We started from a 93-residue helical minibinder, modelled against a MoaB/Mog domain-containing protein from Actinomycetes. It sat with its second and third helices laid across the target's strands, one helix and the neighbouring loops. The structures and the effect of every swap were computed predictions, not measurements.

The target sequence was: MRVDEPSATGLSELGYTVAPMETGAELVVGRALVVVVDDRTAHGDEDHSGPLVTELLTEAGFVVDGVVAVAADEVEIRNALNTAVIGGVDLVVSVGGTGVTPRDVTPEATREILDREILGIAEAIRGSGLSAGIIDAGLSRGLAGVSGSTLVVNLAGSRYAVRDGMATLNPLAAQIIGQLSSLEI

The starting binder was: GFYEEVREEVKELRKELREIAREYLKDEENEEVSPETRRIAKKLVKSILFGLNFAEAILNADEKLRKAYREVLKNIVKEVKEQLKELRRRLGQ

This is the structural model for those sequences.
Amino acid sequence: MRVDEPSATGLSELGYTVAPMETGAELVVGRALVVVVDDRTAHGDEDHSGPLVTELLTEAGFVVDGVVAVAADEVEIRNALNTAVIGGVDLVVSVGGTGVTPRDVTPEATREILDREILGIAEAIRGSGLSAGIIDAGLSRGLAGVSGSTLVVNLAGSRYAVRDGMATLNPLAAQIIGQLSSLEI
Amino acid sequence: GFYEEVREEVKELRKELREIAREYLKDEENEEVSPETRRIAKKLVKSILFGLNFAEAILNADEKLRKAYREVLKNIVKEVKEQLKELRRRLGQ
Repeated sequence: MRVDEPSATGLSELGYTVAPMETGAELVVGRALVVVVDDRTAHGDEDHSGPLVTELLTEAGFVVDGVVAVAADEVEIRNALNTAVIGGVDLVVSVGGTGVTPRDVTPEATREILDREILGIAEAIRGSGLSAGIIDAGLSRGLAGVSGSTLVVNLAGSRYAVRDGMATLNPLAAQIIGQLSSLEI
Repeated sequence: GFYEEVREEVKELRKELREIAREYLKDEENEEVSPETRRIAKKLVKSILFGLNFAEAILNADEKLRKAYREVLKNIVKEVKEQLKELRRRLGQ
């Protein structure tokens, strides 16, 4: 049994509408890339986060260009994020590295590339996580903001943080991406 | 190797896109292309350009980052090829 894509139907439940594409083309909110911040995954171990985020983004109407895994290293994270921004994707979602330990450096790497932080997105994700009892989501130091024409959002690494965070992010992302694509420069 | 082959493929795909856009889309008064087809084709061209630019960004990254992006690069090139075929189909090629 197939689950209906959350494109137009899911977004309309949240109080706004995205026009469907023509017959023969799928409804596309934008292009997305996933960055997994995890030392073991970066060195070849099985990736449990990337497929989940990819599935959730696809259900929300994004075309996902793929998953990149990097170590918990500020330079590697920054370079991966910046490559996606230069590449012109509409959305980059990172997973992991948002806690309080010295190896949790995703926010620091992200701050270096953001032109404009959007405090409301990160606040909404943390607030939803706290309300749901998802500790790593509620304690996340993750950022969200715009770099060039790309929305960049950090998620905490647990499965529940990813699911809750993506559910919170998707309608906000669609709205912001729509605003950014209307800027003709 | 793999990256050299992809680099040449990206160059070829970009050249192909440029020729199509120049022949069919540059002149907005070109009556061979309906306004609706032109609109759809321009969206495809934009998407293909994003894919080609992303592929180039990956190809220009250092070795470690290129390895991390390898599967993304393969996906992008595959999608660009499919989109280019669709663009040709819509323009009657």

From the binder's second helix, Phe54 rested against target Asp65, Thr83, Ala84, Gly87 and Val89, while Ala57 met target Ile86. From the third, Tyr69 and Val72 both leaned on target Leu33, Lys64 formed a salt bridge with target Glu76, and Asn75 hydrogen-bonded to the backbone of target Asp65. Each variant was built on, and compared with, the best design so far, which I'll call the current lead.

Swapping phenylalanine 54 to valine honestly looked like a large step backward in the prediction. The ring had spanned target residues from Asp65 to Val89, and with valine the binder could not be placed reliably. A short, branched side chain probably could not cover that surface.

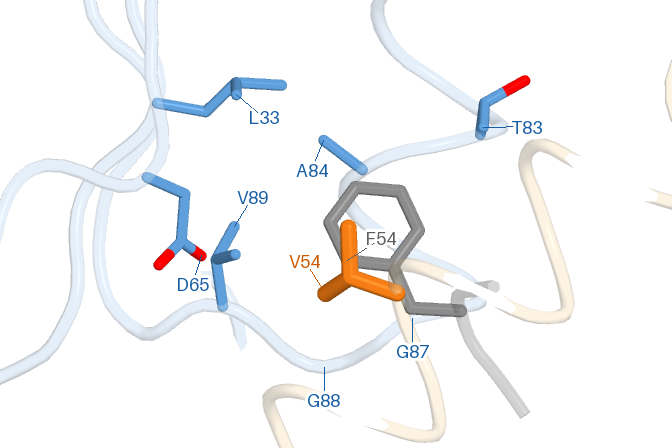
Phenylalanine 54 (gray) to valine (orange), with target residues in blue, including Asp65, Thr83 and Val89. These views use one predicted model apiece and draw its polar contacts as dashes; the text counts only contacts that most of the models share.

For phenylalanine 54 to glycine, the predicted effect on affinity was severely detrimental. No dependable binding arrangement emerged. Glycine has no side chain to replace the ring's packing and tends to loosen helices, so either effect may have contributed.

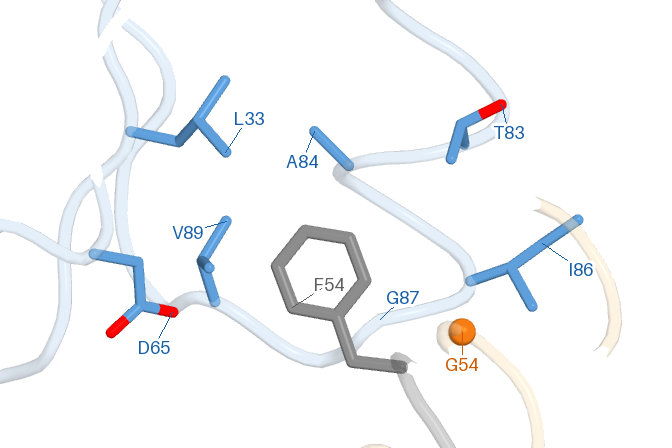
Phenylalanine 54 to glycine, with target Asp65, Thr83, Ile86 and Val89.

With phenylalanine 54 to lysine, modelled binding trailed far behind the current lead's. You might imagine lysine pairing with target Asp65, but the complex was too uncertain to show contacts. The ring's other partners were uncharged and probably made poor surroundings for a charge.

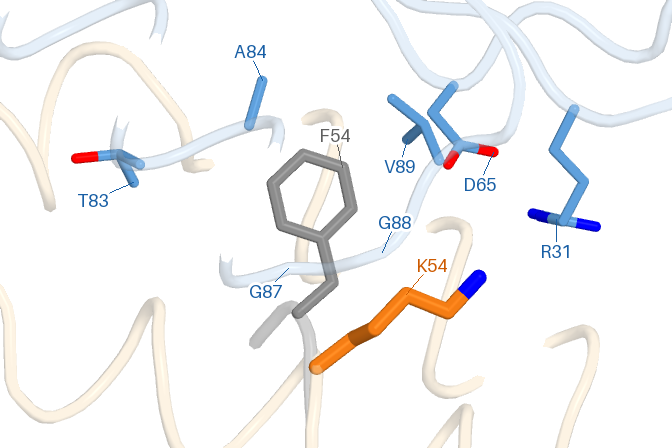
Phenylalanine 54 to lysine, with target Arg31, Asp65, Thr83 and Val89.

On the third helix, the valine 72 to tyrosine variant was predicted to bind far less tightly. Valine had nestled against target Leu33, Asp65 and Gly66, whereas tyrosine left the binder without a convincing placement. The likeliest reading is that the helix ran too close to the target to admit a large ring.

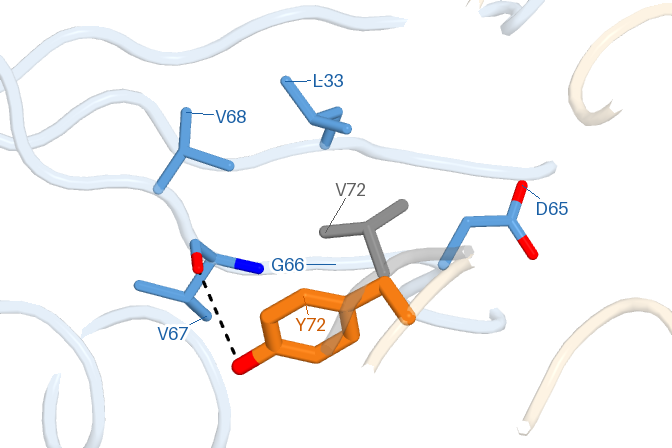
Valine 72 to tyrosine, with target Leu33, Asp65, Gly66 and Val68.

Changing phenylalanine 54 to aspartate meant a large computed loss for complex formation. There was no trustworthy structure to inspect, but aspartate would give up the ring's packing and could put a negative charge beside target Asp65. The starting design remained the current lead.

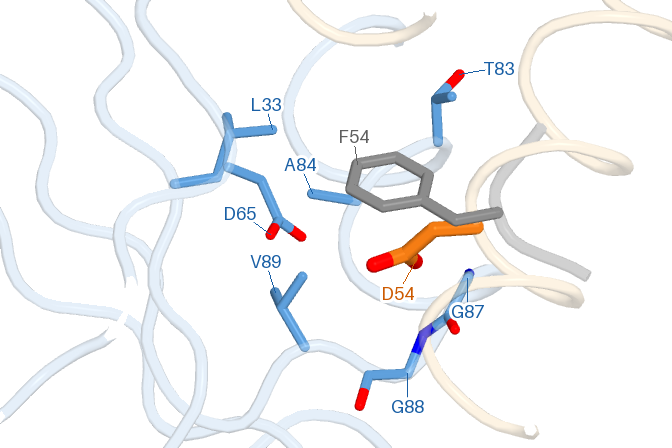
Phenylalanine 54 to aspartate, with target Asp65, Thr83, Ala84 and Val89.

Phenylalanine 50 to valine, on the second helix, looked like a large improvement in predicted binding. This phenylalanine had only grazed target Gly87 and Gly88, while valine settled against target Arg31 and Val89, and the binder shifted. Its Ser47 backbone now hydrogen-bonded to target Arg31, its Asn75 bonded to the backbone of target Val64, and its Glu79 met target Val63. In exchange, binder Leu65 left target Ala80, and binder Tyr69 lost its bond to the backbone of target Ala84. The smaller side chain plausibly let the binder seat itself better. This variant became the current lead.

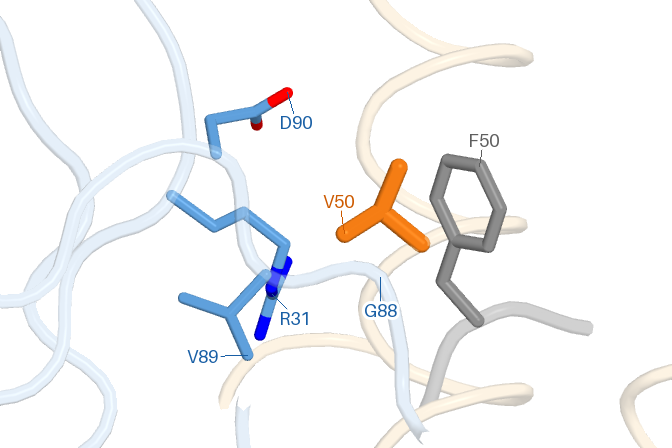
Phenylalanine 50 to valine, with target Arg31, Gly88, Val89 and Asp90.

The expected effect of phenylalanine 54 to leucine on affinity was detrimental. Leucine held on to target Asp65, Gly87 and Val89, but gave up Leu33, Thr83 and Ala84, which the ring had reached in the current lead. New packing by binder Asn53 and Leu65 did not make up for it. Apparently this position needed the ring's breadth as well as its nonpolar character, and phenylalanine stayed.

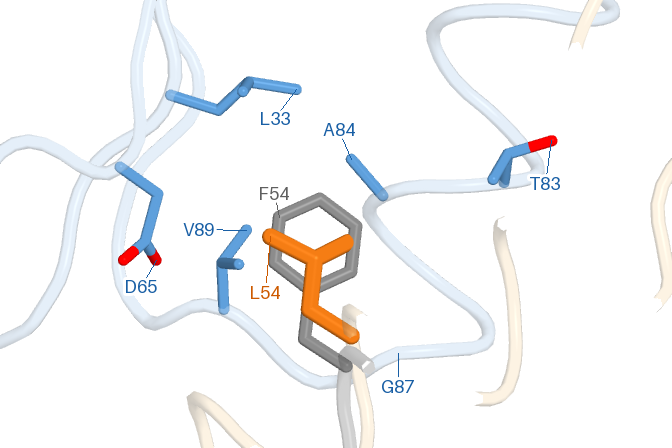
Phenylalanine 54 to leucine, with target Leu33, Asp65, Thr83 and Val89.

With alanine 68 to leucine, on the third helix, predicted binding surpassed the current lead's. Alanine had scarcely reached target Val68, while leucine lay against both Val68 and Val70 on that strand. The longer side chain probably filled spare room and buried more nonpolar surface. The current lead now carried both Val50 and Leu68.

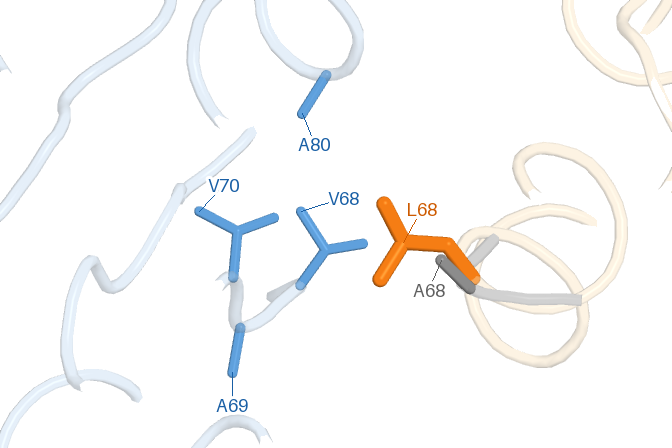
Alanine 68 to leucine, with target Val68, Ala69, Val70 and Ala80.

The isoleucine 48 to histidine variant was expected to bind about as tightly as the current lead. Either residue at this second-helix position only brushed target Arg31. The binder shifted, and its Glu79 gained a salt bridge to that arginine, while its Ser47 and Gln83 lost hydrogen bonds to it and its Asn75 let go of target Val64. Those changes may have cancelled out, and the swap was not kept.

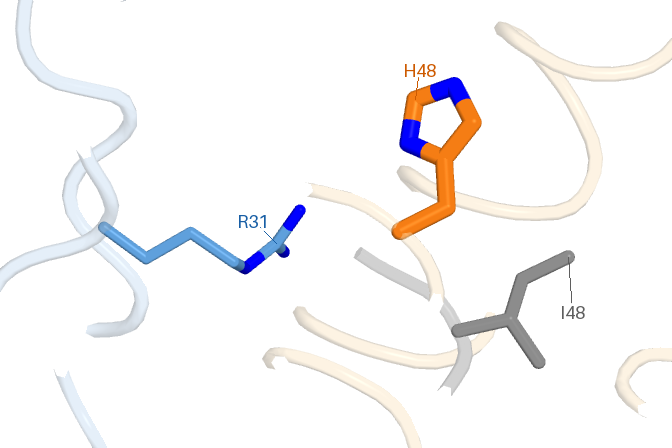
Isoleucine 48 to histidine, with target Arg31.

Glutamate 79 to glutamine, on the third helix, made no appreciable difference to computed complex formation. Glutamate had made glancing contact with target Arg31; glutamine rested on target Val63 and hydrogen-bonded to the backbone of Val64. Such a bond may simply replace one with water, which could explain the lack of benefit. Glutamate stayed.

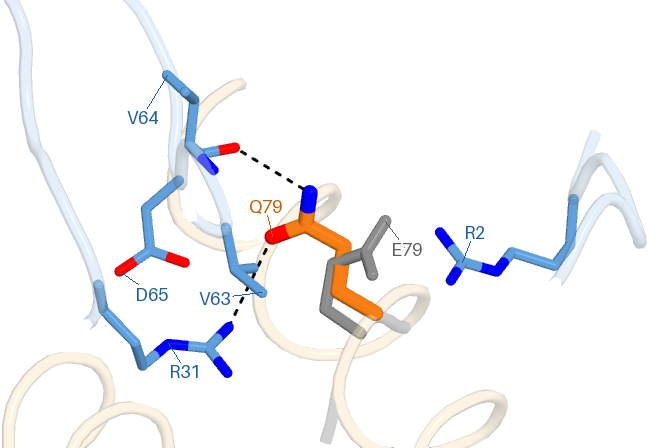
Glutamate 79 to glutamine, with target Arg31, Val63, Val64 and Asp65.

Tyrosine 69 to phenylalanine, on the same helix, frankly looked like a wash in the prediction. Both rings lay against target Leu33, Val68 and Thr83. Without the hydroxyl, the hydrogen bond to the backbone of target Ala80 gave way to packing on that residue, and binder Lys64 also lost its salt bridge. That suggested the ring mattered more than its hydroxyl. The current lead was unchanged.

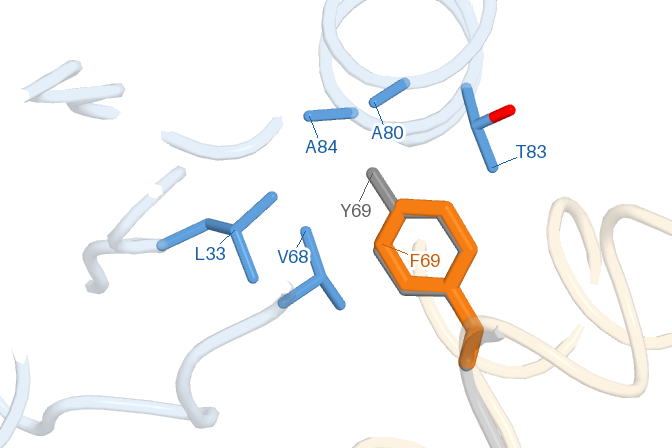
Tyrosine 69 to phenylalanine, with target Leu33, Val68, Ala80 and Thr83.

For serine 47 to tryptophan, on the second helix, the modelled effect on affinity was harmful. Serine had bonded to target Arg31 through both backbone and side chain. Tryptophan kept only the backbone bond and spread over target Val28, Val29 and Gly30. Elsewhere, binder Lys46 and Glu79 gained polar contacts, while Asn75 lost its bond to target Val64. Similar hydrogen-bond losses had been tolerated with histidine at binder position 48, so the bulk itself may have been awkward. Serine stayed.

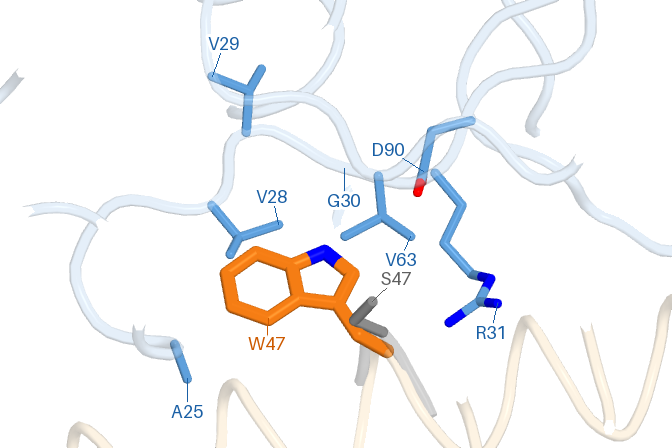
Serine 47 to tryptophan, with target Val28, Val29, Gly30 and Arg31.

With lysine 26 to glutamate, predicted binding resembled the current lead's. Neither residue at this first-helix position kept up any contact with the target, which probably explains why reversing the charge mattered little. Binder Ile40 did pick up target Leu27, and binder Lys46 bonded to target Ser181, but the swap was not carried forward.

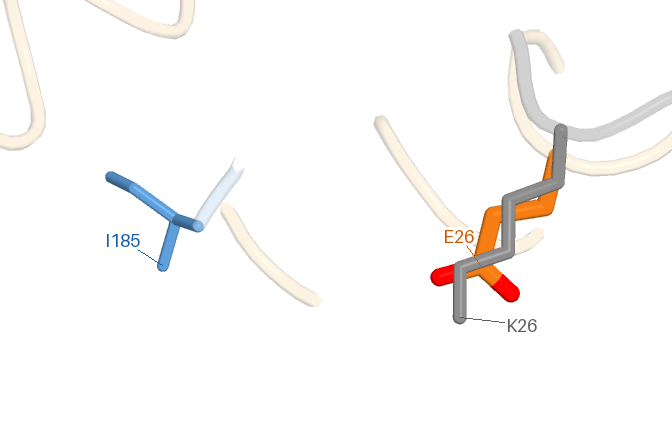
Lysine 26 to glutamate, with target Ile185.

The valine 45 to methionine variant was computed to hold the target about as tightly as the current lead did. From the second helix, both side chains touched Ile185 at the end of the target chain. Methionine's extra length found no new partner, and valine was retained.

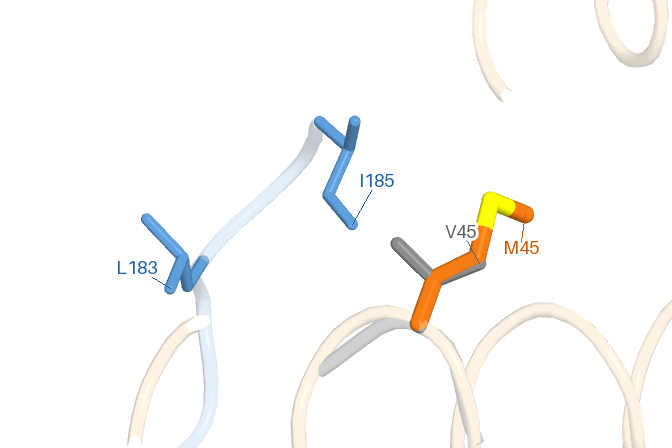
Valine 45 to methionine, with target Leu183 and Ile185.

Isoleucine 58 to glutamine, also on the second helix, brought a predicted loss for complex formation. Both residues only skimmed target Thr83. Binder Glu36 came near the like-charged target Glu26, while binder Leu49 and Val50 gained packing on target Leu183. These contacts did not clearly explain the result; perhaps isoleucine helped brace the binder's own helices. The swap was dropped.

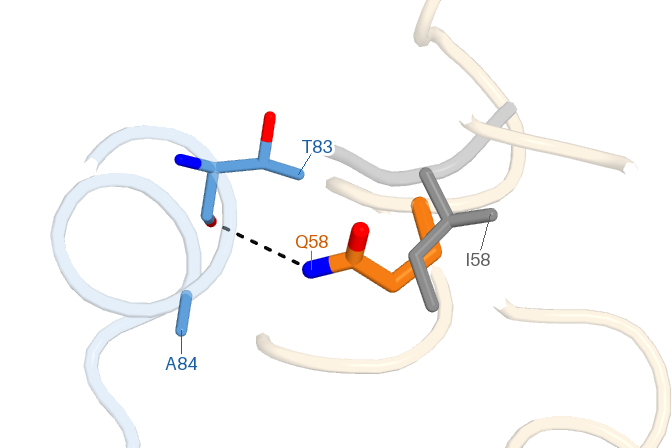
Isoleucine 58 to glutamine, with target Thr83 and Ala84.

The best design overall combined phenylalanine 50 to valine with alanine 68 to leucine. Its predicted binding ranked far above the start's, and its interface was modelled with confidence.

Its sequence was: GFYEEVREEVKELRKELREIAREYLKDEENEEVSPETRRIAKKLVKSILVGLNFAEAILNADEKLRKLYREVLKNIVKEVKEQLKELRRRLGQ

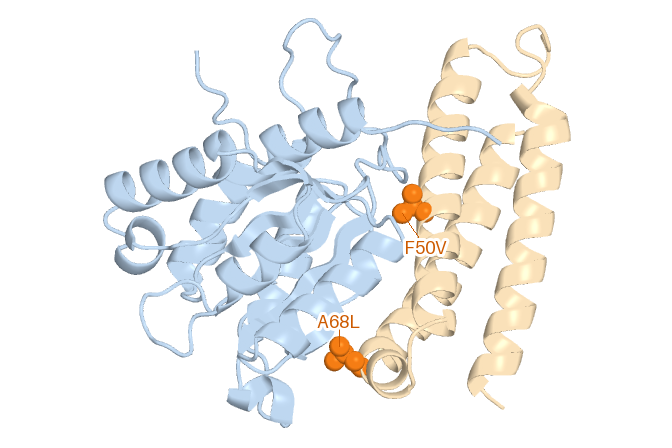
The whole final complex, with the target pale blue, the binder pale orange, and binder Val50 and Leu68 as orange spheres.

So what did this target want from a binder? The predictions favored nonpolar side chains sized to their sites. At binder position 54, that meant a broad phenylalanine ring spanning target Leu33, Asp65, Thr83 and Val89; every replacement tried fared worse. At 50 and 72 it meant compact valines, at 68 a leucine long enough to reach target Val68 and Val70, and at 69 either tyrosine or phenylalanine.

Around that core, the favored design used a small, polar Ser47 to engage target Arg31, and Asn75 to bond to the target's backbone. The swaps tried at binder positions 26, 45, 48 and 79 changed little, even when they added contacts. What the predictions argued against was shrinking or charging position 54, putting bulky aromatics at 47, 50 or 72, and trading the nonpolar Ile58 for glutamine.